Researcher: The target is the nitrogen fixation protein NifZ: MAYRVGDRVRAAQALGNGDRRIPQGRAGRVLRVDEGLFRTTYAVEFAAGLLDDSAILTDLSEENLEPGDGW

The starting binder is a nanobody: QVQLVESGGGSVQAGGSLRLSCAASGRTDGLAAAAWFRQAPGKERENVAVIVLDSGSTYYAESVKGRFTISRDNAKNTVYLQMNSLKPEDTAVYYCAAVNDGFVILGRPESYDYWGQGTQVTVSS

Predicted complex (target, then binder):
Amino acid sequence: MAYRVGDRVRAAQALGNGDRRIPQGRAGRVLRVDEGLFRTTYAVEFAAGLLDDSAILTDLSEENLEPGDGW
Amino acid sequence: QVQLVESGGGSVQAGGSLRLSCAASGRTDGLAAAAWFRQAPGKERENVAVIVLDSGSTYYAESVKGRFTISRDNAKNTVYLQMNSLKPEDTAVYYCAAVNDGFVILGRPESYDYWGQGTQVTVSS
């Protein structure tokens, strides 16, 4: 069930906190897979076409993501 | 630590072109994004362009789309801003910015940890 670089994903729940949030369901693409000693984490680019709506989040777990369907 | 140094600013007539460079040194291997911001007198700093370094994805402010191009040369740790069809309203101090991993809202200056000292661009009519 691991994700690979380039995979299309969605936020499985709202990510971030306070003023910095990505809503559940926001489409993204896996930028990097970081395989650590105890867990695998992901960096994801959540692009919305607008600078203020687009973000990079790192250190995400598999449970923070769900498979993206074709967009 | 990362140090950023901008260059390439100057004066040009409207319709002209300039190319800005942003040379990075230090621990650059962890950078996630680089961006250009600008600040005109009496105005707030605004984003001009962003490049996501892992993917090469680029983003632009609406006011510069089609005229400005952000790019990079990884071998030189340098990010560029090619500015074509310059207008008087492009006059500003241009800043290079960069950030490591984290939660990065691409257009917000608060997302960026490293900043150059700026280079002046002046476009006369």

Where does it sit?

Modeller: Numbering each chain sequentially, the binder's CDR3 runs along target Ser54 to Thr58, pairing backbone with backbone, and reaches target Arg20 to Ile22. CDR2 faces target Leu31, Arg32, Glu45 and Leu51. All structures and outcomes here are computed, with no measurement behind them. Each mutant is compared with the reference, the best design so far.

Researcher: Binder Ile105 rests on target Asp52, Gly107 makes a backbone hydrogen bond with target Leu51, and Arg108 grazes target Asp19. Is predicted binding worse or better with p.Ile105Leu/p.Gly107Tyr/p.Arg108Lys?

Modeller: Worse, and no reliable pose emerges. Tyrosine may be too bulky where glycine lies against the target backbone, though any of the changes could contribute.

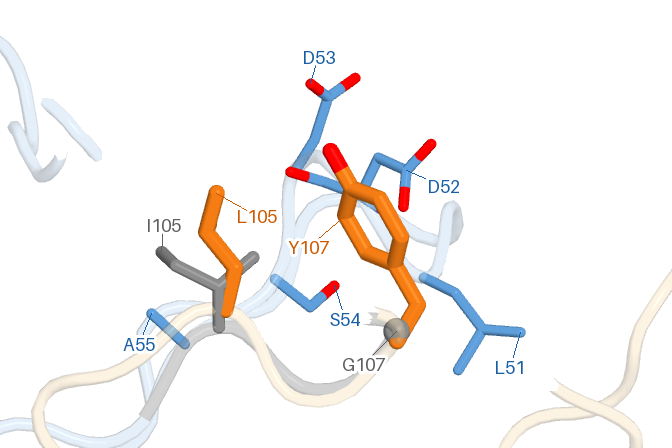
Changes p.Ile105Leu/p.Gly107Tyr overlaid on the reference pose near target Leu51 to Ala55, with old side chains gray, new ones orange and target residues blue. In every panel, a dashed line is a polar contact in that particular model; a bond that most other predictions lack is treated as absent in the text.

Researcher: Besides Gly107's bond to target Leu51, binder Ser111 brushes target Arg20. How does p.Gly107Glu/p.Ser111Gly alter the modelled interaction?

Modeller: It is diminished, with no dependable placement. Glutamate would bring negative charge near target Asp52 and Asp53, a plausible source of repulsion.

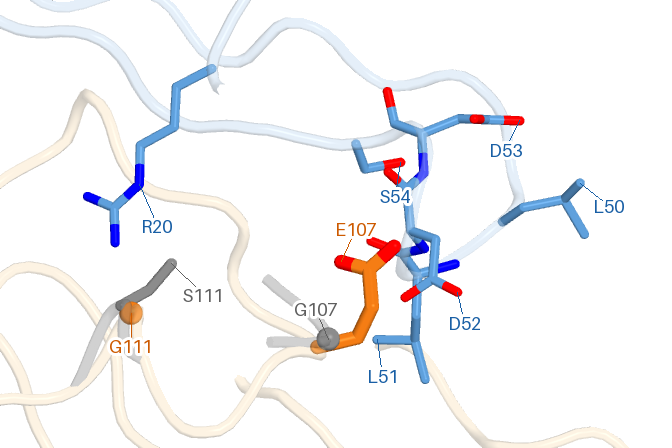
Changes p.Gly107Glu/p.Ser111Gly overlaid on the reference pose near target Arg20, Leu51 and Asp52.

Researcher: Binder Ser55 hydrogen-bonds to target Glu45. Leu106 pairs with target Ser54's backbone and packs against Ser54 and Ile56, while Arg108 skims target Asp19. If built, would p.Ser55Ala/p.Leu106Ile/p.Arg108Ser be expected to beat the reference?

Modeller: Probably not; it would fall short. The pose is uncertain, but alanine lacks the bonding hydroxyl, and isoleucine's branch near the backbone may fit poorly.

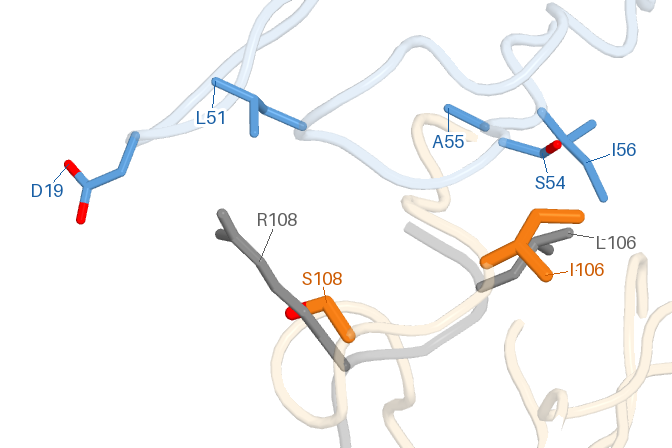
Changes p.Leu106Ile/p.Arg108Ser beside target Asp19, Ser54 and Ile56.

Researcher: Binder Asp101 forms a salt bridge with target Arg32 and touches Thr58; Ile105 lies against target Asp52. Is predicted binding worse or better with p.Asp101Phe/p.Ile105Phe?

Modeller: Better, so this becomes the reference. Phe101 packs against target Arg32, Ala43, Ile56 and Thr58, and Phe105 against target Arg20, Arg21, Ile22 and Ala55. Arginine offers a hydrocarbon stem and a flat face as well as charge, which may suit aromatic rings. That packing seems to outweigh losing the salt bridge and binder Gly102's bonds to target Thr58, though neither ring can be credited alone.

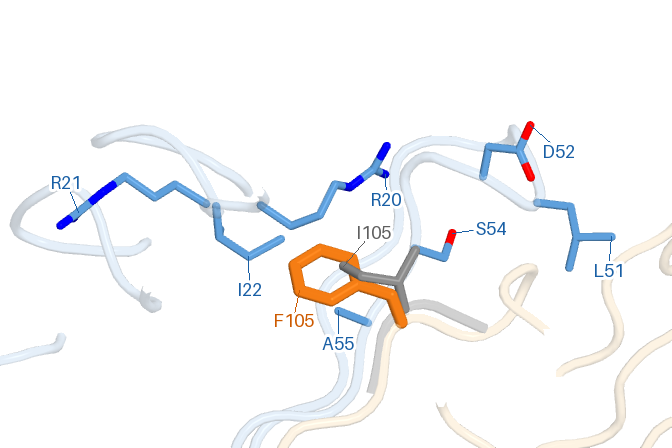
Change p.Ile105Phe beside target Arg20, Arg21, Ile22 and Ala55.

Researcher: Binder Leu53 has no steady partner, and Asp54 forms a salt bridge with target Arg32. Tyr59 bonds to target Glu45 and packs against Ala47, Leu51 and Ser54; Gly107 now only skims target Leu51 and Asp52. What does p.Leu53Phe/p.Asp54Leu/p.Tyr59Asn/p.Gly107Ser do to the modelled interaction?

Modeller: It enhances it, and all these changes carry forward. Leu54 packs against target Leu31 and Arg32. Ser107 hydrogen-bonds to target Asp53, which binder Phe105 and Leu106 now reach too. Phe53 and Asn59 make no lasting contact, and binder Asn47 and Val50 leave target Leu51. The new packing and a small hydrogen-bond donor beside an aspartate may more than repay those losses.

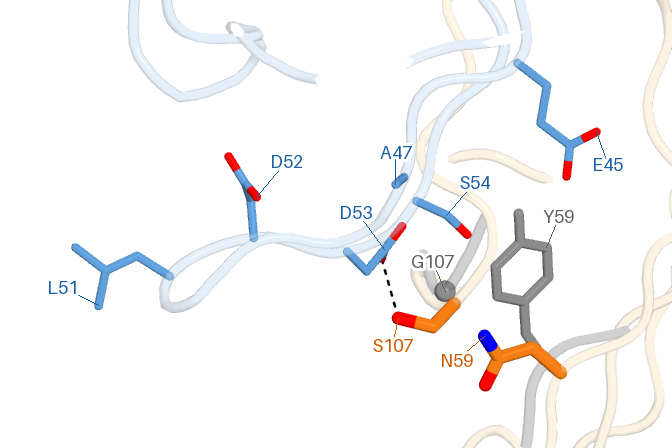
Changes p.Tyr59Asn/p.Gly107Ser near target Glu45, Leu51 and Asp53.

Researcher: Binder Ser57 bonds to target Glu45, and Gly102 grazes target Ile56 to Thr58. Phe105 covers target Arg20 to Ile22, Asp53 and Ala55; Leu106 lies along target Asp53 to Ile56. Would p.Ser57Asp/p.Gly102Arg/p.Phe105Pro/p.Leu106Arg be expected to outdo the reference?

Modeller: Probably not; it would fall far short, with no credible pose. Aspartate may repel target Glu45, and proline may distort the paired stretch of CDR3.

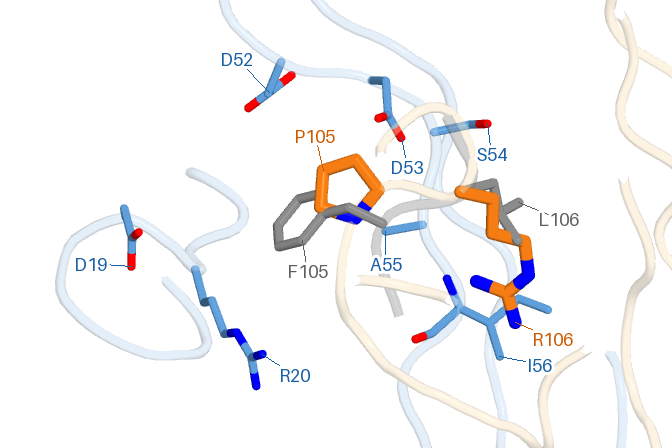
Changes p.Phe105Pro/p.Leu106Arg overlaid on the reference pose near target Arg20 and Asp53 to Ile56.

Researcher: Binder Val99 has no steady contact. Phe101 touches target Arg32, Ala43 and Ile56, Phe103 touches target Gly16, Arg20 and Leu57, and Ser107 bonds to target Asp53. Is predicted binding worse or better with p.Val99Pro/p.Phe101Leu/p.Phe103Arg/p.Ser107Gly?

Modeller: Far worse, and the pose is unresolved. Arg103 would put positive charge near target Arg20, and glycine has no hydroxyl to offer; either could matter.

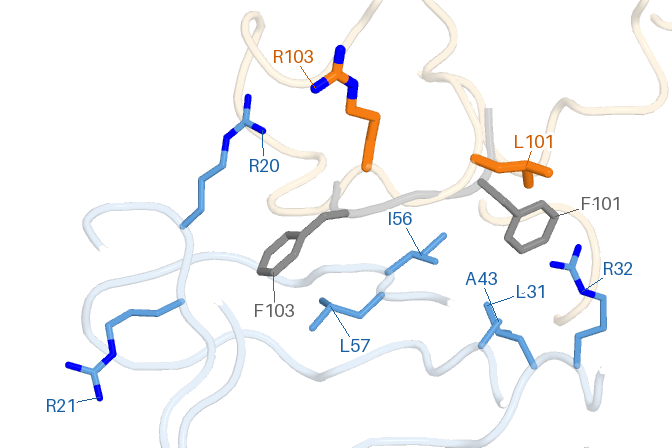
Changes p.Phe101Leu/p.Phe103Arg overlaid on the reference pose near target Arg20, Arg32 and Leu57.

Researcher: Binder Ser57 holds target Glu45, while Phe103, Phe105 and Leu106 pack around target Arg20 and Ala55 to Leu57. How does p.Ser57Phe/p.Phe103Trp/p.Phe105Trp/p.Leu106Phe alter the predicted interaction?

Modeller: It is greatly diminished, leaving no trustworthy pose. Every side chain grows, which may overcrowd the interface, and position 57 loses its hydroxyl.

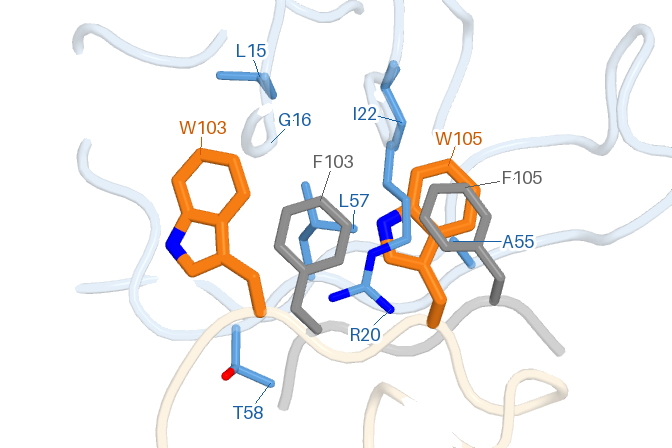
Changes p.Phe103Trp/p.Phe105Trp beside target Gly16, Arg20, Ile22 and Leu57.

Researcher: Binder Ala32 and Gly102 both skim target Ile56, and Arg108 bonds to target Asp19's backbone. Would p.Ala32Ser/p.Gly102Glu/p.Arg108Asn be expected to beat the reference?

Modeller: Probably not; it would trail badly, without a settled pose. Position 102 may have no room for a side chain, or may need glycine's flexibility.

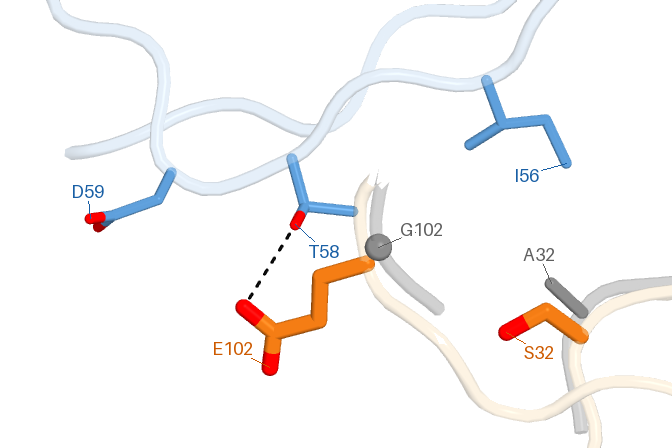
Changes p.Ala32Ser/p.Gly102Glu near target Ile56, Thr58 and Asp59.

Researcher: Take binder Ser57, bonded to target Glu45, Phe105, on target Arg20 to Ile22, and Leu106, along target Asp53 to Ile56. Is modelled binding worse or better with p.Ser57Thr/p.Phe105Leu/p.Leu106Asn?

Modeller: Much worse, with no convincing placement. Asparagine puts a polar group against target Ile56, and threonine, despite keeping a hydroxyl, adds a methyl that may not fit.

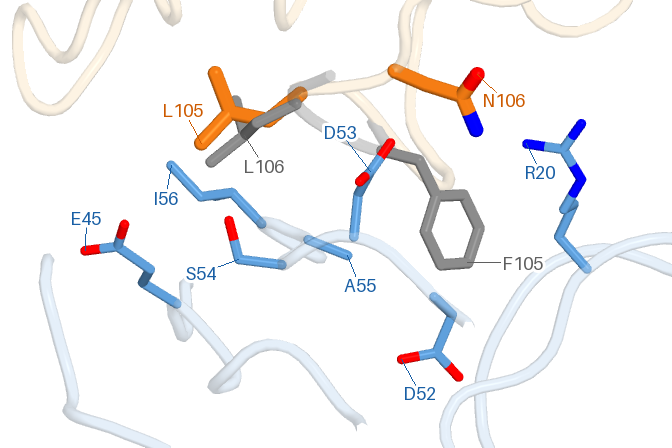
Changes p.Phe105Leu/p.Leu106Asn beside target Arg20, Ser54 and Ile56.

Researcher: Binder Phe101 lies on target Arg32, Ala43 and Ile56, Phe103 on target Gly16, Arg20 and Leu57, and Phe105 around target Ile22. How does p.Phe101Leu/p.Phe103Ser/p.Phe105Leu alter the predicted interaction?

Modeller: It leaves it about the same, so the reference stays. Leu101 packs against target Arg32, Ala43 and Thr58, and Leu105 against target Asp19, Arg20 and Asp53. Ser103 still touches target Leu57 and hydrogen-bonds to Arg20 and Thr58. Its new bonds may offset lost packing, so the rings are replaceable in this combination.

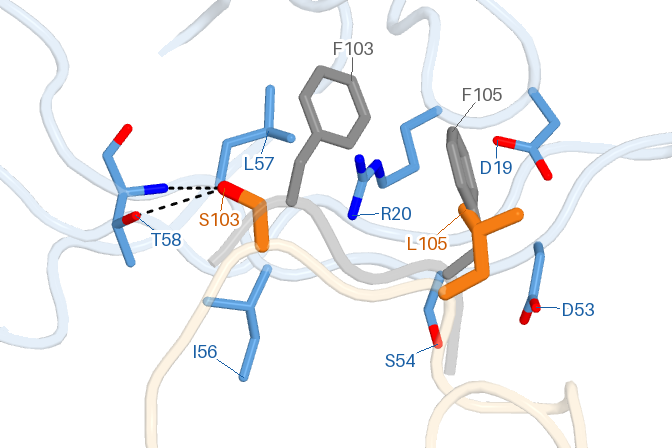
Changes p.Phe103Ser/p.Phe105Leu beside target Asp19, Arg20, Leu57 and Thr58.

Researcher: Binder Phe105 and Leu106 pack around target Ala55, Ser107 bonds to target Asp53, and Arg108 to target Asp19. Would p.Phe105Gly/p.Leu106Ser/p.Ser107Ala/p.Arg108Lys be expected to surpass the reference?

Modeller: Probably not; it would fall well behind, and no pose is secure. Shrinking both 105 and 106 likely strips away much of the loop's nonpolar packing.

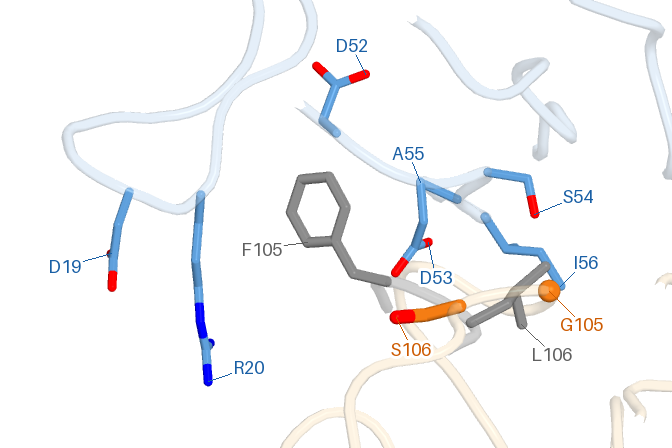
Changes p.Phe105Gly/p.Leu106Ser overlaid on the reference pose near target Arg20, Ala55 and Ile56.

Researcher: Binder Asn59 and Asn100 lack steady partners, and Arg108 bonds to target Asp19's backbone. Is predicted binding worse or better with p.Asn59Tyr/p.Asn100Arg/p.Arg108Pro?

Modeller: Better, making this the reference. The restored Tyr59 bonds to target Glu45 and packs against Ala47, Leu51 and Ser54. Pro108 rests on target Arg20, while Arg100 finds no steady partner. The pose shifts: binder Asn47 and Val50 regain target Leu51, and Gly102 pairs with target Thr58 again, though each CDR3 phenylalanine loses some contact. Tyrosine supplies both a donor and a packing surface, and proline may stiffen the loop, but their shares are unknown.

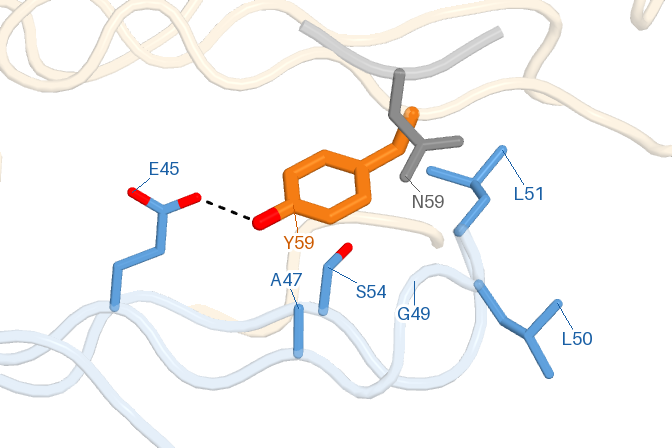
Change p.Asn59Tyr beside target Glu45, Ala47, Leu51 and Ser54.

Researcher: Binder Gly102 and Val104 pair with the backbones of target Thr58 and Ile56. Phe103 touches target Gly16 and Leu57, and Pro108 target Arg20. How does p.Gly102Ser/p.Phe103Arg/p.Val104Gly/p.Pro108Lys alter the modelled interaction?

Modeller: It is sharply diminished, with no reliable pose. Valine favors an extended strand, so glycine may loosen the pairing, and the added positive charges may repel target Arg20.

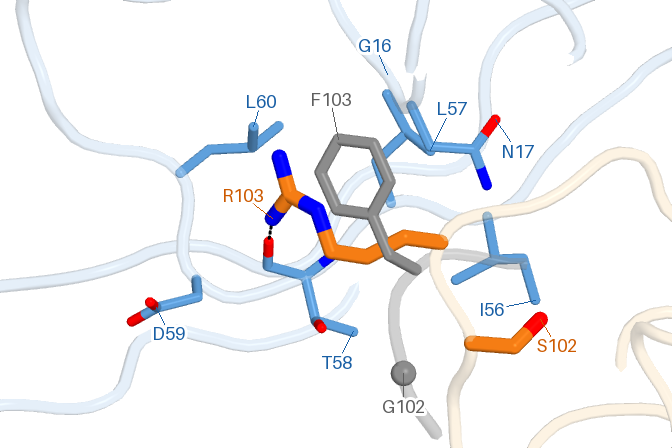
Changes p.Gly102Ser/p.Phe103Arg near target Gly16, Leu57 and Thr58.

Researcher: Binder Ser57 bonds to target Glu45, and Phe105 packs against target Arg20 to Ile22, Ala55 and Leu57. Would p.Ser57Ala/p.Phe105Leu be expected to beat the reference?

Modeller: Probably not; it would fall far short, with the pose in doubt. Leu105 was tolerated once, in different company, so suspicion leans toward the lost serine hydroxyl.

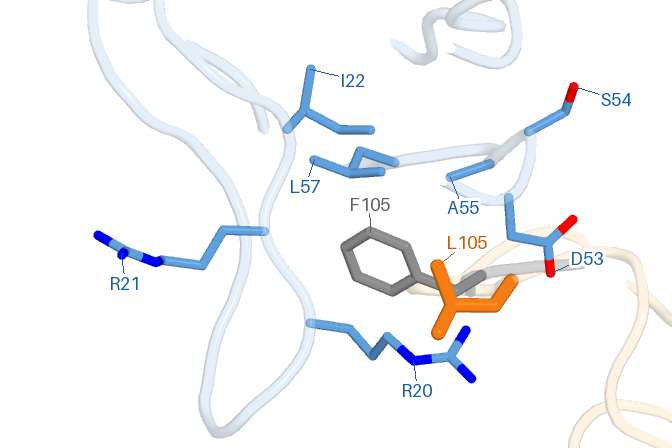
Change p.Phe105Leu beside target Arg20, Ile22, Ala55 and Leu57.

Researcher: Binder Gly30 has no steady contact, Gly102 bonds to target Thr58, and Leu106 lies along target Ser54 to Ile56. Is predicted binding worse or better with p.Gly30Ser/p.Gly102Ser/p.Leu106Ile?

Modeller: Far worse, again without a dependable pose. Ser102 and Ile106 have each appeared in another losing mutant, suggesting that this stretch is sensitive to even modest changes of shape.

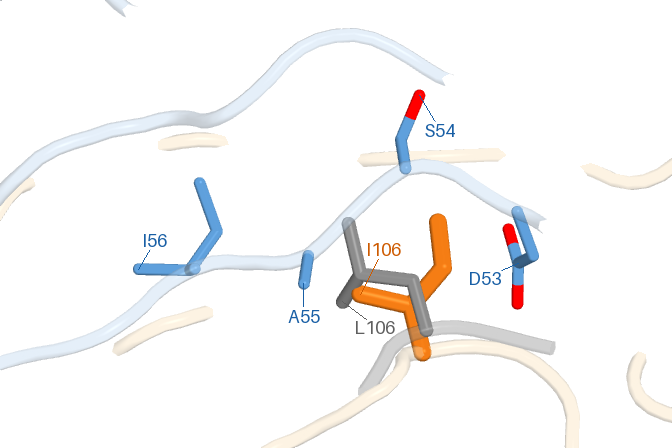
Change p.Leu106Ile beside target Asp53 to Ile56.

Researcher: Binder Ala32 grazes target Ile56, Leu106 pairs with target Ser54 and packs through to Ile56, and Pro108 touches target Arg20. How does p.Ala32Glu/p.Leu106Met/p.Pro108Asp alter the predicted interaction?

Modeller: It is greatly diminished. Yet Glu32 forms a salt bridge with target Arg32, and Asp108 with target Arg20. Met106 keeps leucine's contacts and, like Ser107, bonds to target Asp53. Meanwhile binder Asn47 and Val50 lose target Leu51, and Tyr59 loses target Ala47. Exposed salt bridges may repay little, but the contacts don't explain so large a drop.

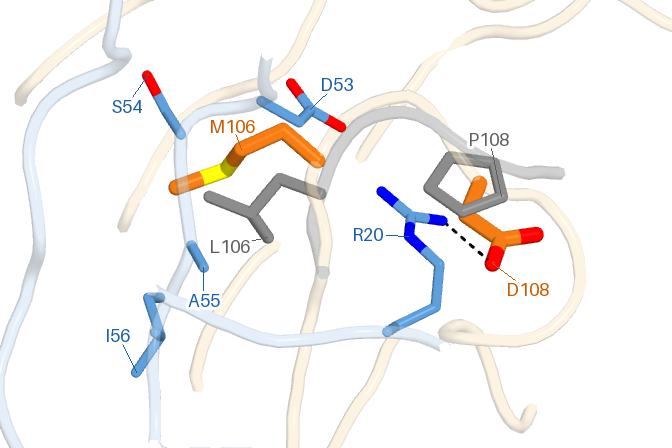
Changes p.Leu106Met/p.Pro108Asp beside target Arg20 and Asp53 to Ile56.

Researcher: Binder Phe105 spans target Arg20 to Ile22, Ala55 and Leu57, and Pro108 lies on target Arg20. Would p.Phe105Ile/p.Pro108Arg, restoring the starting residues, be expected to beat the reference?

Modeller: Probably not; it would fall short. Ile105 only grazes target Arg20, Asp52, Ser54 and Ala55, and Arg108 has no steady partner. Binder Phe101 and Phe103 gain some packing, but Gly102 loses a bond to target Thr58. Isoleucine apparently cannot fill the ring's space, though losing proline may also count.

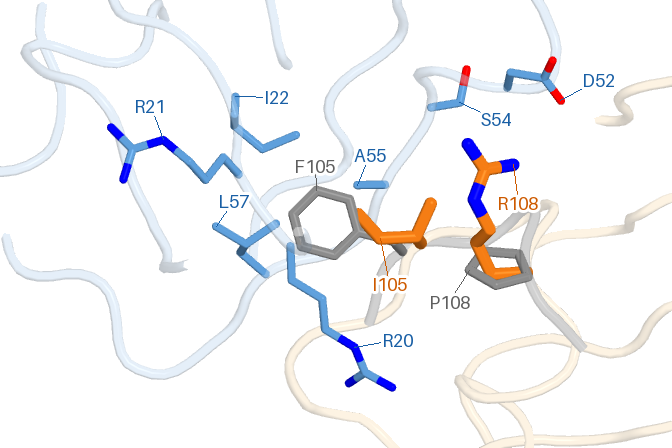
Changes p.Phe105Ile/p.Pro108Arg near target Arg20, Ile22 and Ala55.

Researcher: Binder Ala32 skims target Ile56, Tyr59 bonds to target Glu45 and packs around Leu51, and Phe101 touches target Arg32, Ile56 and Thr58. Is modelled binding worse or better with p.Ala32Arg/p.Tyr59Phe/p.Phe101Leu?

Modeller: Far worse, with no credible pose. The binder's new arginine may repel target Arg32. Phe59 cannot bond to target Glu45, but an earlier mutant improved without that bond, and Leu101 was once tolerated, so neither is clearly to blame.

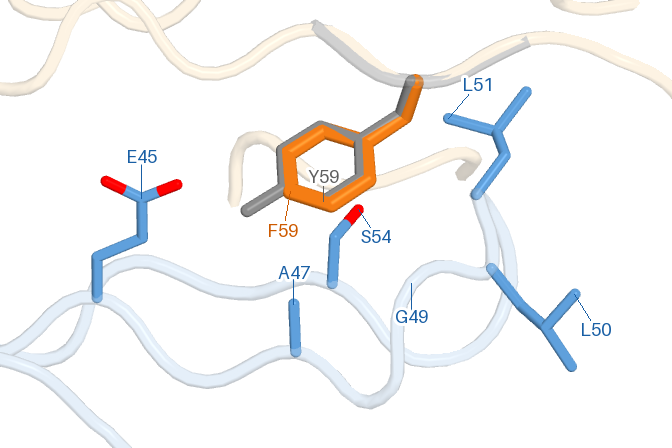
Change p.Tyr59Phe overlaid on the reference pose near target Glu45, Ala47 and Leu51.

Researcher: Which design comes out best overall?

Modeller: The standing reference, which differs from the start by p.Leu53Phe/p.Asp54Leu/p.Asn100Arg/p.Asp101Phe/p.Ile105Phe/p.Gly107Ser/p.Arg108Pro. It is predicted to bind far better than the start, with moderate confidence in its interface.

Its sequence is: QVQLVESGGGSVQAGGSLRLSCAASGRTDGLAAAAWFRQAPGKERENVAVIVFLSGSTYYAESVKGRFTISRDNAKNTVYLQMNSLKPEDTAVYYCAAVRFGFVFLSPPESYDYWGQGTQVTVSS

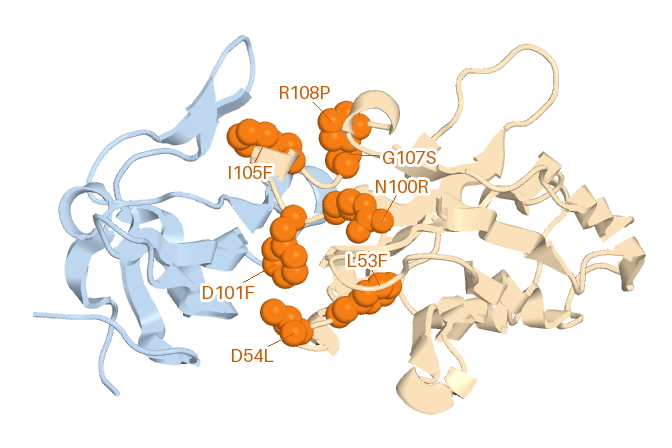
The final complex, with the target pale blue, the binder pale orange and side chains that differ from the start as orange spheres.

Researcher: What does this target want from a binder?

Modeller: The predictions favor a CDR3 that pairs through binder Gly102, Val104 and Leu106 with the backbone of target Thr58, Ile56 and Ser54. Around it they favor nonpolar packing: binder Phe101 on target Arg32 and Ile56, Phe103 on target Leu57, Phe105 on target Arg20 to Ile22, and Pro108 on target Arg20. Leucines at 101 and 105 with serine at 103 make a comparable alternative. Position 107 suits a small donor such as serine, which ends up bonded to target Asp52.

In CDR2, they favor hydroxyls from binder Ser55, Ser57 and Tyr59 around target Glu45, with Leu54 on target Leu31 and the tyrosine ring on target Leu51.

They disfavor replacing binder Ser57, Gly102 or Leu106, putting large side chains at 107, and bringing like charges together. Adding salt bridges to the target's arginines shows no predicted advantage over packing against them. Since the changes always come in groups, each single-position preference remains an inference.